Substitutions in a minibinder directed at a polymerase beta nucleotidyltransferase domain-containing protein

The target is a polymerase beta nucleotidyltransferase domain-containing protein from Pseudomonadota, or possibly one domain of it.

Target sequence: MHLPRAIIPKKSMIILNMSTISLGLGAILFSGVQQKLLALCFGNADRSFYTNELIRLAGCGNGPVQRELKRMSAAGLLVSKTVGNQRHYQANRDCPIYPEMASLIRKTFGVSDIVRQAILPVAAQIEVALIYGSIARGEERAGSDIDLLVISDTLTYADLYTLLETAAQTLARPVNPTVYSRAEWTQRISSGNSFVTRVLAQPMLPLIGSEHDARQPAAHGQSEG

Starting binder sequence: DDEDEEELEELLKLLYRFDEDDPAIEKLYKRNGFWYKFWKRLKKAKKLLKKNIARRRRRRDDD

Computed backbone of the complex, before any changes:
């Protein structure tokens, strides 16, 4: 008998939150190859990538990746430069709709989608997962850490770090989880903890659950007394 | 619930910032196949969001 690789989310669980609707928009707007390349380049807008690096990181095959890189460069979303025998690609910050495109990618499939996919195997053990910090504010720089908040009564930092290694490789950036139990999180809200207060006062990108679930204590009928 | 509807409306506002008829945008992207497909898919995304906002409003009104 083989246990499932992870808790496979049931259809109803994914459909129940705003992050699911937002991530569905990415698939409507862009092909799978486009989503991966846009996430890499716009998630790391300050650096360029070699073509072979993008092929490895996207994992979609050589031909499809190269065709999309050429197409997106011709469309003005990427800039390219040839160095020796290798072509580099980078997000084009001078594109007239760069802020709108970057915001769309961030909210629907970029860093958020890759991190969410990494933690989906344990989603049933997560009450809330969200990205905060520079990524959520749209102020990311090359090499900026991806800050992930997780509320869970069962998962540890080590559990999440292991799951997030592949996402960190795909994004070419560290992913740093911070894990609280629901009780710990609620206590820090009540005490006015400075970190918690700052996180809740700034934009967040929900992956599992919602911002509302993070701001509220657990429902009295379902929480410890 | 009200927060979910507001988030959908903010996403819809974001999609409306991509205006195919904006003269500045039209000059840059008029004959690019990537953008032609993007505009068609953007119309689908807007329609999906509008349906979801309307559905949430109906559930609220039924309370």

All structures and effects on binding described here are computed predictions rather than measurements.

1. The starting binder serves as the first template and receives p.Glu7Tyr in helix 1, where the glutamate lies against target Met18. Predicted affinity is essentially unchanged, so the substitution is not kept. The tyrosine retains that contact and adds a hydrogen bond to the backbone of target Lys107, without evident benefit.

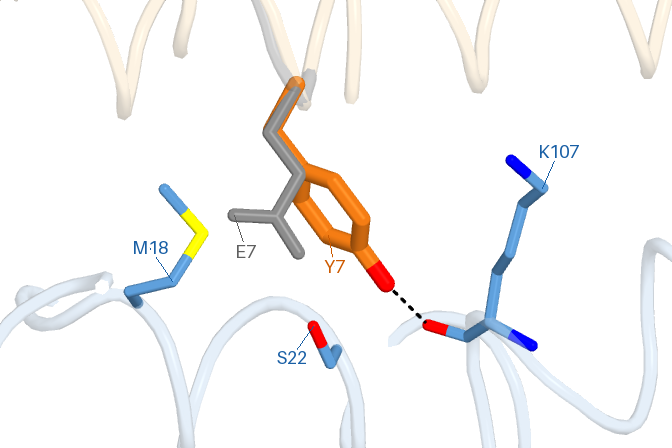
The p.Glu7Tyr site with target Met18, Ser22 and Lys107, the old binder superimposed on the new pose (old side chain gray, new orange, target residues blue). In every panel, a dashed line is a polar contact in that particular model; some don't hold up in repeat predictions, and the text doesn't count them.

2. The substitution p.Leu8Ile alters a helix 1 leucine that touches target Met18 and Ile21. The modelled interaction is about as strong as before, and Leu8 stays. Isoleucine reaches only Ile21, and binder Asp4 also loses Met18. New contacts of binder Leu11 with target Leu25, and of binder Leu48 with target Ile28, may compensate.

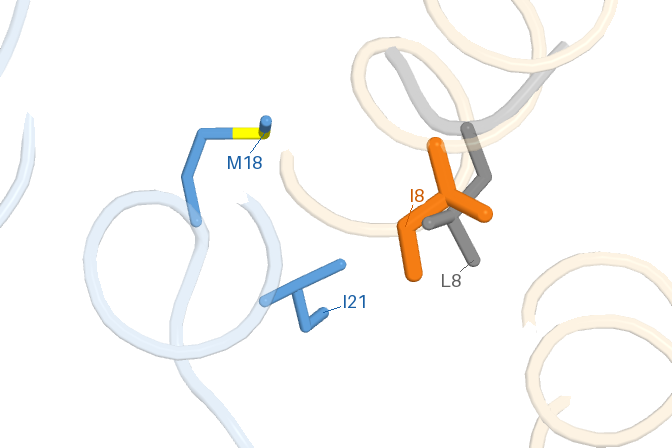
The p.Leu8Ile substitution beside target Met18 and Ile21.

3. In helix 3, p.Asn52Phe replaces an asparagine that only grazes target Ile21. The design is neither a better nor a poorer predicted binder, and the template stands. The ring finds no stable partner, which probably explains why its hydrophobic surface adds nothing.

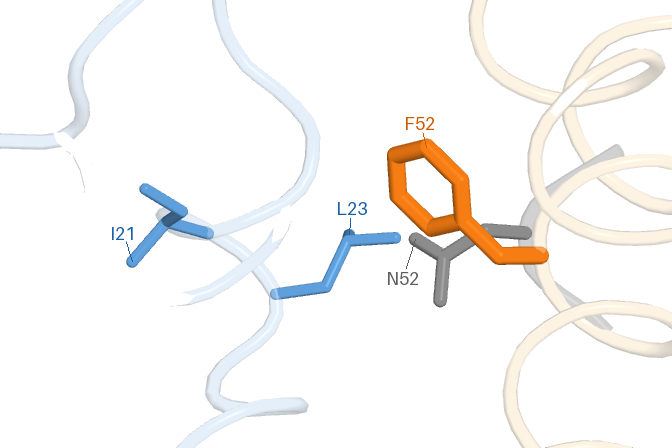
Target Ile21 and Leu23 around p.Asn52Phe.

4. The next design carries p.Tyr29Arg, at a helix 2 tyrosine in marginal contact with target Ile97. Predicted affinity holds level, and Tyr29 is retained. The arginine makes no lasting contact with the target. Changes elsewhere, including a new salt bridge between binder Arg17 and target Glu100, bring no net gain.

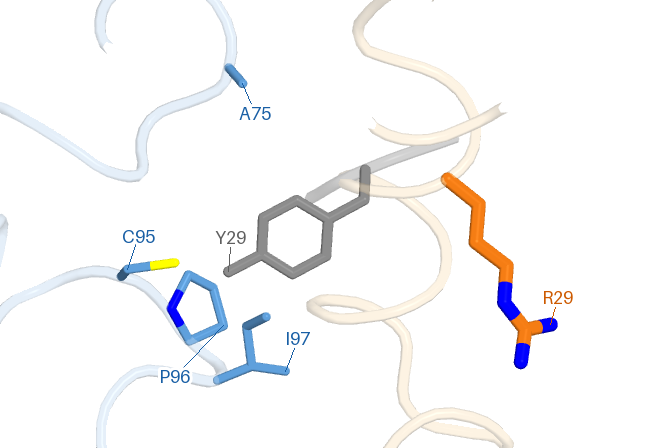
The p.Tyr29Arg site with target Ala75, Cys95, Pro96 and Ile97.

5. With p.Ala45Gly, helix 3 loses a methyl group that rests on target Leu29. The modelled interface improves, and this design becomes the template. Gly45 merely brushes target Leu25 and Ile28, but binder Leu15, Phe38 and Leu48 gain contacts with target Leu104, Leu29 and Leu25, respectively, while binder Phe34 loses target Phe30. Glycine usually destabilizes a helix, yet here the smaller residue may let neighboring side chains settle onto the hydrophobic surface.

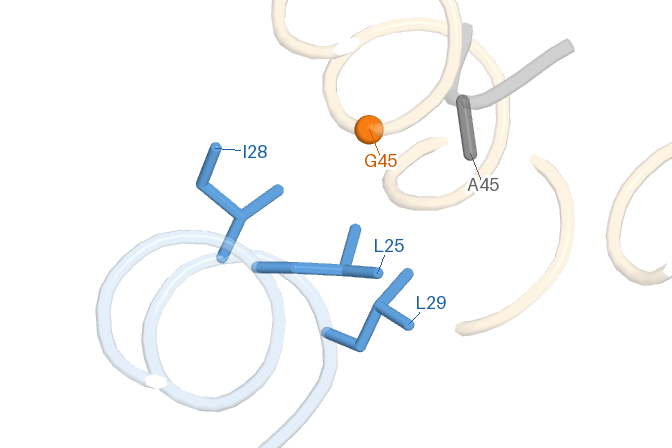
The p.Ala45Gly site opposite target Leu25, Ile28 and Leu29.

6. On the Gly45 template, p.Glu3Thr changes a helix 1 glutamate that has no consistent target contact in this model. Predicted affinity scarcely moves, and the substitution is set aside. Threonine just reaches target Glu211, apparently too lightly to matter.

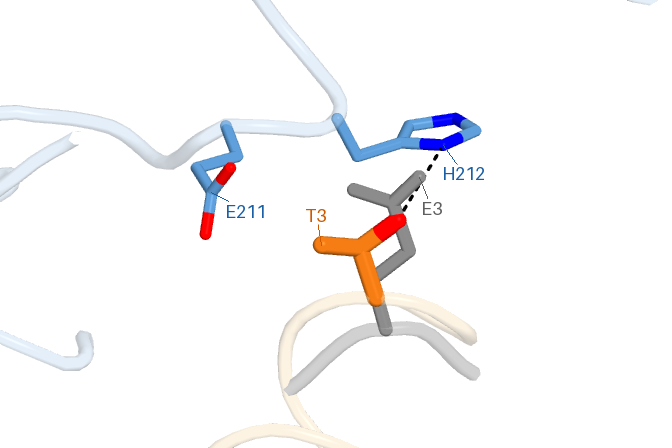
Target Glu211 and His212 near p.Glu3Thr.

7. The same unengaged glutamate is replaced in p.Glu3Leu. The modelled interaction gets weaker, so Glu3 remains. Leucine meets target Ile21, while binder Asp4, Glu7 and Leu8 all lose target Met18. Unlike the small, polar threonine, this hydrophobic side chain may draw the start of helix 1 toward a new partner at the expense of existing packing.

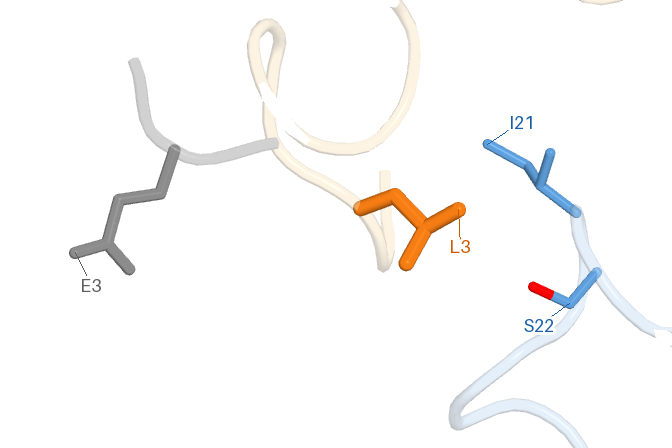
The p.Glu3Leu site with target Ile21 and Ser22, the old binder overlaid on the new pose.

8. In helix 2, p.Ile25Lys replaces an isoleucine that sits against target Ile97. Predicted affinity rises, and Lys25 joins Gly45 in the template. The lysine keeps the Ile97 contact and forms a salt bridge with target Glu100. It plausibly suits this boundary because its methylene groups can cover a hydrophobic residue while its amino group reaches an acidic one. Binder Leu28 and Tyr29 also gain contacts with target Cys95 and Ile97, respectively, although binder Leu15, Trp35 and Phe38 lose some packing.

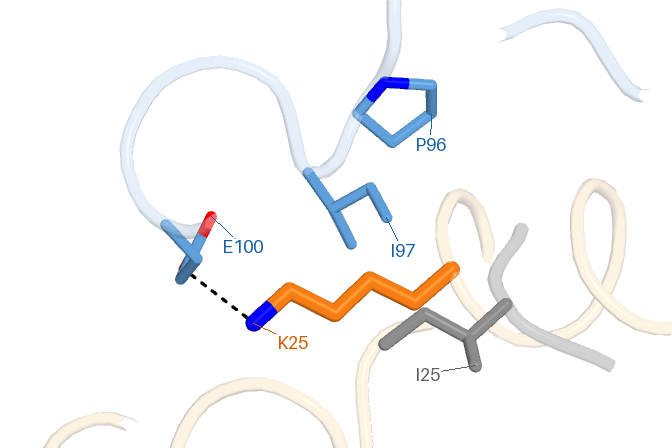
The p.Ile25Lys substitution with target Pro96, Ile97 and Glu100.

9. The substitution p.Trp35Leu removes a helix 3 tryptophan that contacts target Ala75, Leu77 and Ile97 and hydrogen-bonds to the Ala75 backbone. The result is a comparable predicted binder, and Trp35 is kept. Leucine holds Ala75 and Leu77 but gives up Ile97 and the hydrogen bond. A smaller hydrophobic residue thus appears sufficient, perhaps helped by shifts in packing along helix 3.

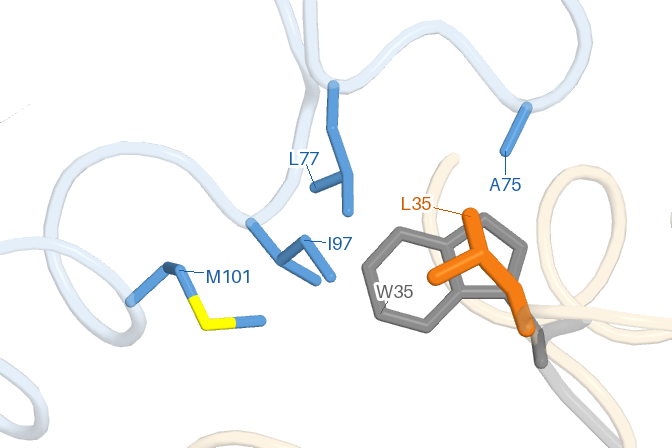
Target Ala75, Leu77, Ile97 and Met101 around p.Trp35Leu.

10. Further along helix 3, p.Leu48Tyr enlarges a residue lying on target Leu25 and Ile28. The modelled interface neither improves nor deteriorates, leaving the template as it is. Tyrosine keeps these partners and extends to target Ile21 and Gly24. The wider coverage may be offset by binder Asn32 losing its packing against target Ala75, and binder Leu42 against target Leu29.

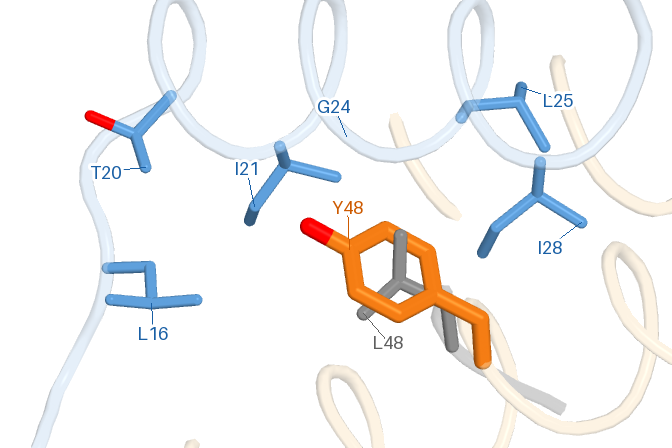
The p.Leu48Tyr site with target residues including Ile21, Gly24, Leu25 and Ile28.

11. In the loop before helix 3, p.Asn32Ser shortens a residue that touches target Ala75 and hydrogen-bonds to the backbone of target Ala74. No appreciable change in predicted affinity follows, and Asn32 stays. Serine preserves only the Ala75 contact, suggesting that the hydrogen bond contributes little.

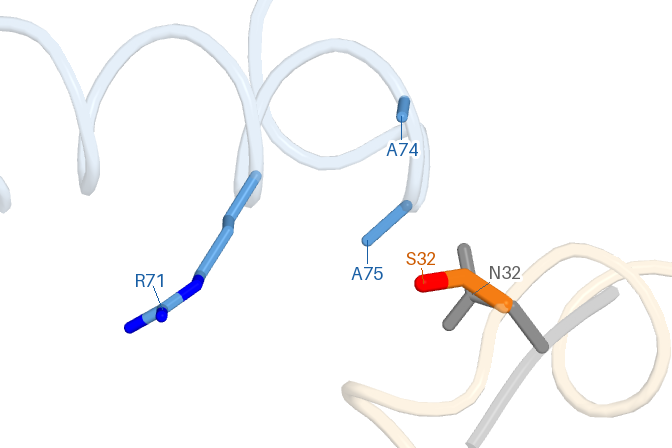
The p.Asn32Ser substitution beside target Arg71, Ala74 and Ala75.

12. Back in helix 1, p.Leu14His replaces a leucine nestled among target Glu100, Ser103 and Leu104. Predicted affinity falls steeply, and the design is discarded. Histidine retains only Glu100. The salt bridge from binder Arg17 to target Glu100 disappears, as do distant contacts of binder Leu49 and Arg56 with target Leu25 and Ile15. The flat, polar imidazole is probably a poor substitute for aliphatic packing against Leu104, and the mismatch may shift the whole binder.

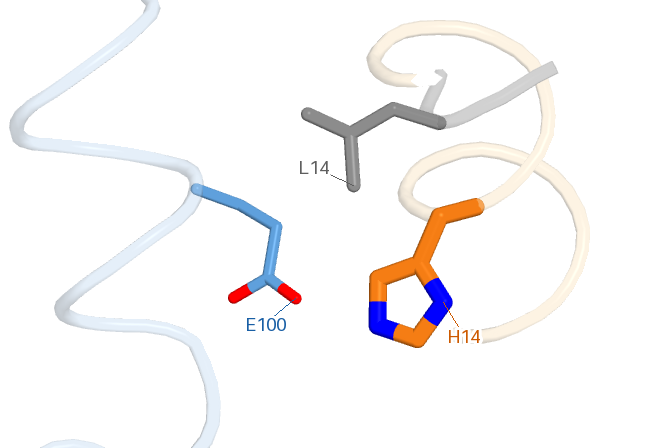
The p.Leu14His site and target Glu100, with the old binder superimposed on the new pose.

13. The substitution p.Asp4Glu lengthens an acidic helix 1 side chain that touches target Met18. The modelled interaction keeps much the same strength, and Asp4 is retained. Glutamate offers the same charge and the same contact, which likely accounts for the result. Binder Asn32 loses its hydrogen bond to target Ala74, again without apparent cost.

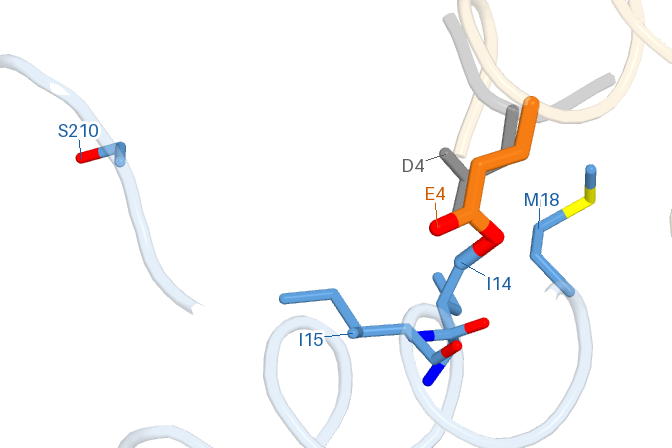
Target Ile14, Ile15, Met18 and Ser210 around p.Asp4Glu.

14. At the end of helix 2, p.Arg31Asn replaces an arginine that hydrogen-bonds to the backbone of target Ala74. This design is a similar predicted binder and is not carried forward. The shorter asparagine makes no persistent target contact, while binder Trp35 regains target Met101. Either the bond is dispensable or the added packing balances its loss.

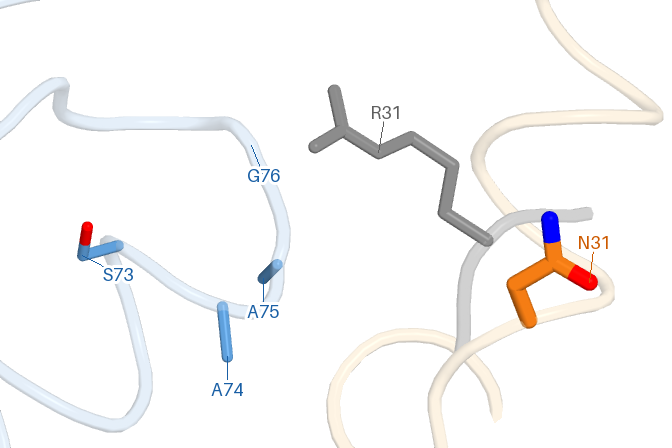
The p.Arg31Asn site with target Ser73, Ala74, Ala75 and Gly76.

15. In helix 3, p.Lys44Arg exchanges a lysine that skims target Ile28. Predicted affinity stays about level, and the template keeps Lys44. Arginine touches Ile28 just as lightly, so the target probably encounters much the same surface.

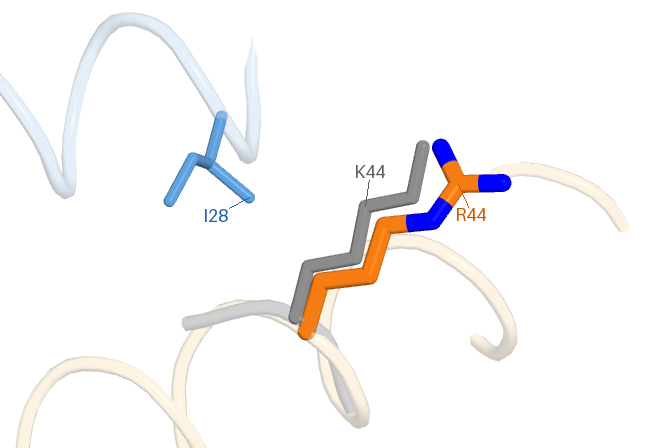
The p.Lys44Arg substitution near target Ile28.

The best design overall is design 8, which carries p.Ala45Gly and p.Ile25Lys. It is a far better predicted binder than the starting sequence, and its interface is modelled with confidence.

Final binder sequence: DDEDEEELEELLKLLYRFDEDDPAKEKLYKRNGFWYKFWKRLKKGKKLLKKNIARRRRRRDDD

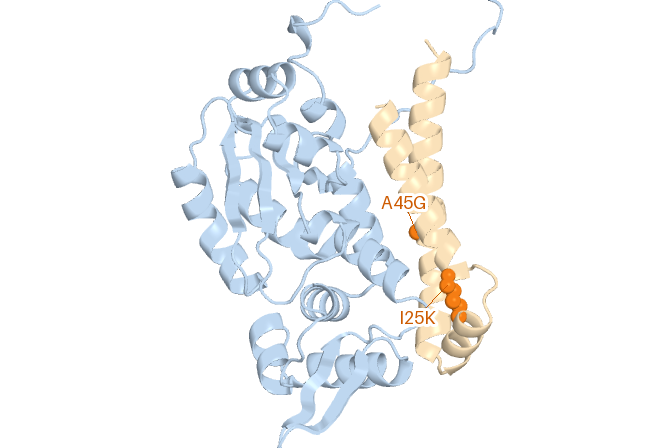
The final complex, with the target pale blue, the binder pale orange and side chains that differ from the start as orange spheres.

The predictions favor a binder that covers the target's hydrophobic surfaces and places positive charge beside target Glu100. In helix 1, binder Leu14 and Phe18 together cover target Ile97, Glu100, Met101, Ser103 and Leu104, and position 14 appears to need a nonpolar side chain such as leucine. At position 25, lysine is preferred to isoleucine, probably because it combines packing on target Ile97 with a salt bridge to Glu100, alongside that of binder Arg17.

In helix 3, binder Phe34 and Trp35 cover target Ala75 and Leu77, with leucine serving about equally well at position 35. Binder Phe38, Leu42, Leu48 and Leu49 line the surface formed by target Leu25, Ile28, Leu29 and Phe30, and among them position 45 favors glycine over alanine.

The models argue against histidine at binder position 14, and against leucine at position 3, which seems to draw helix 1 off target Met18. They show no advantage in the aromatic residues tried at positions 7, 48 and 52, and little dependence on the individual hydrogen bonds from positions 31, 32 and 35 to the target backbone.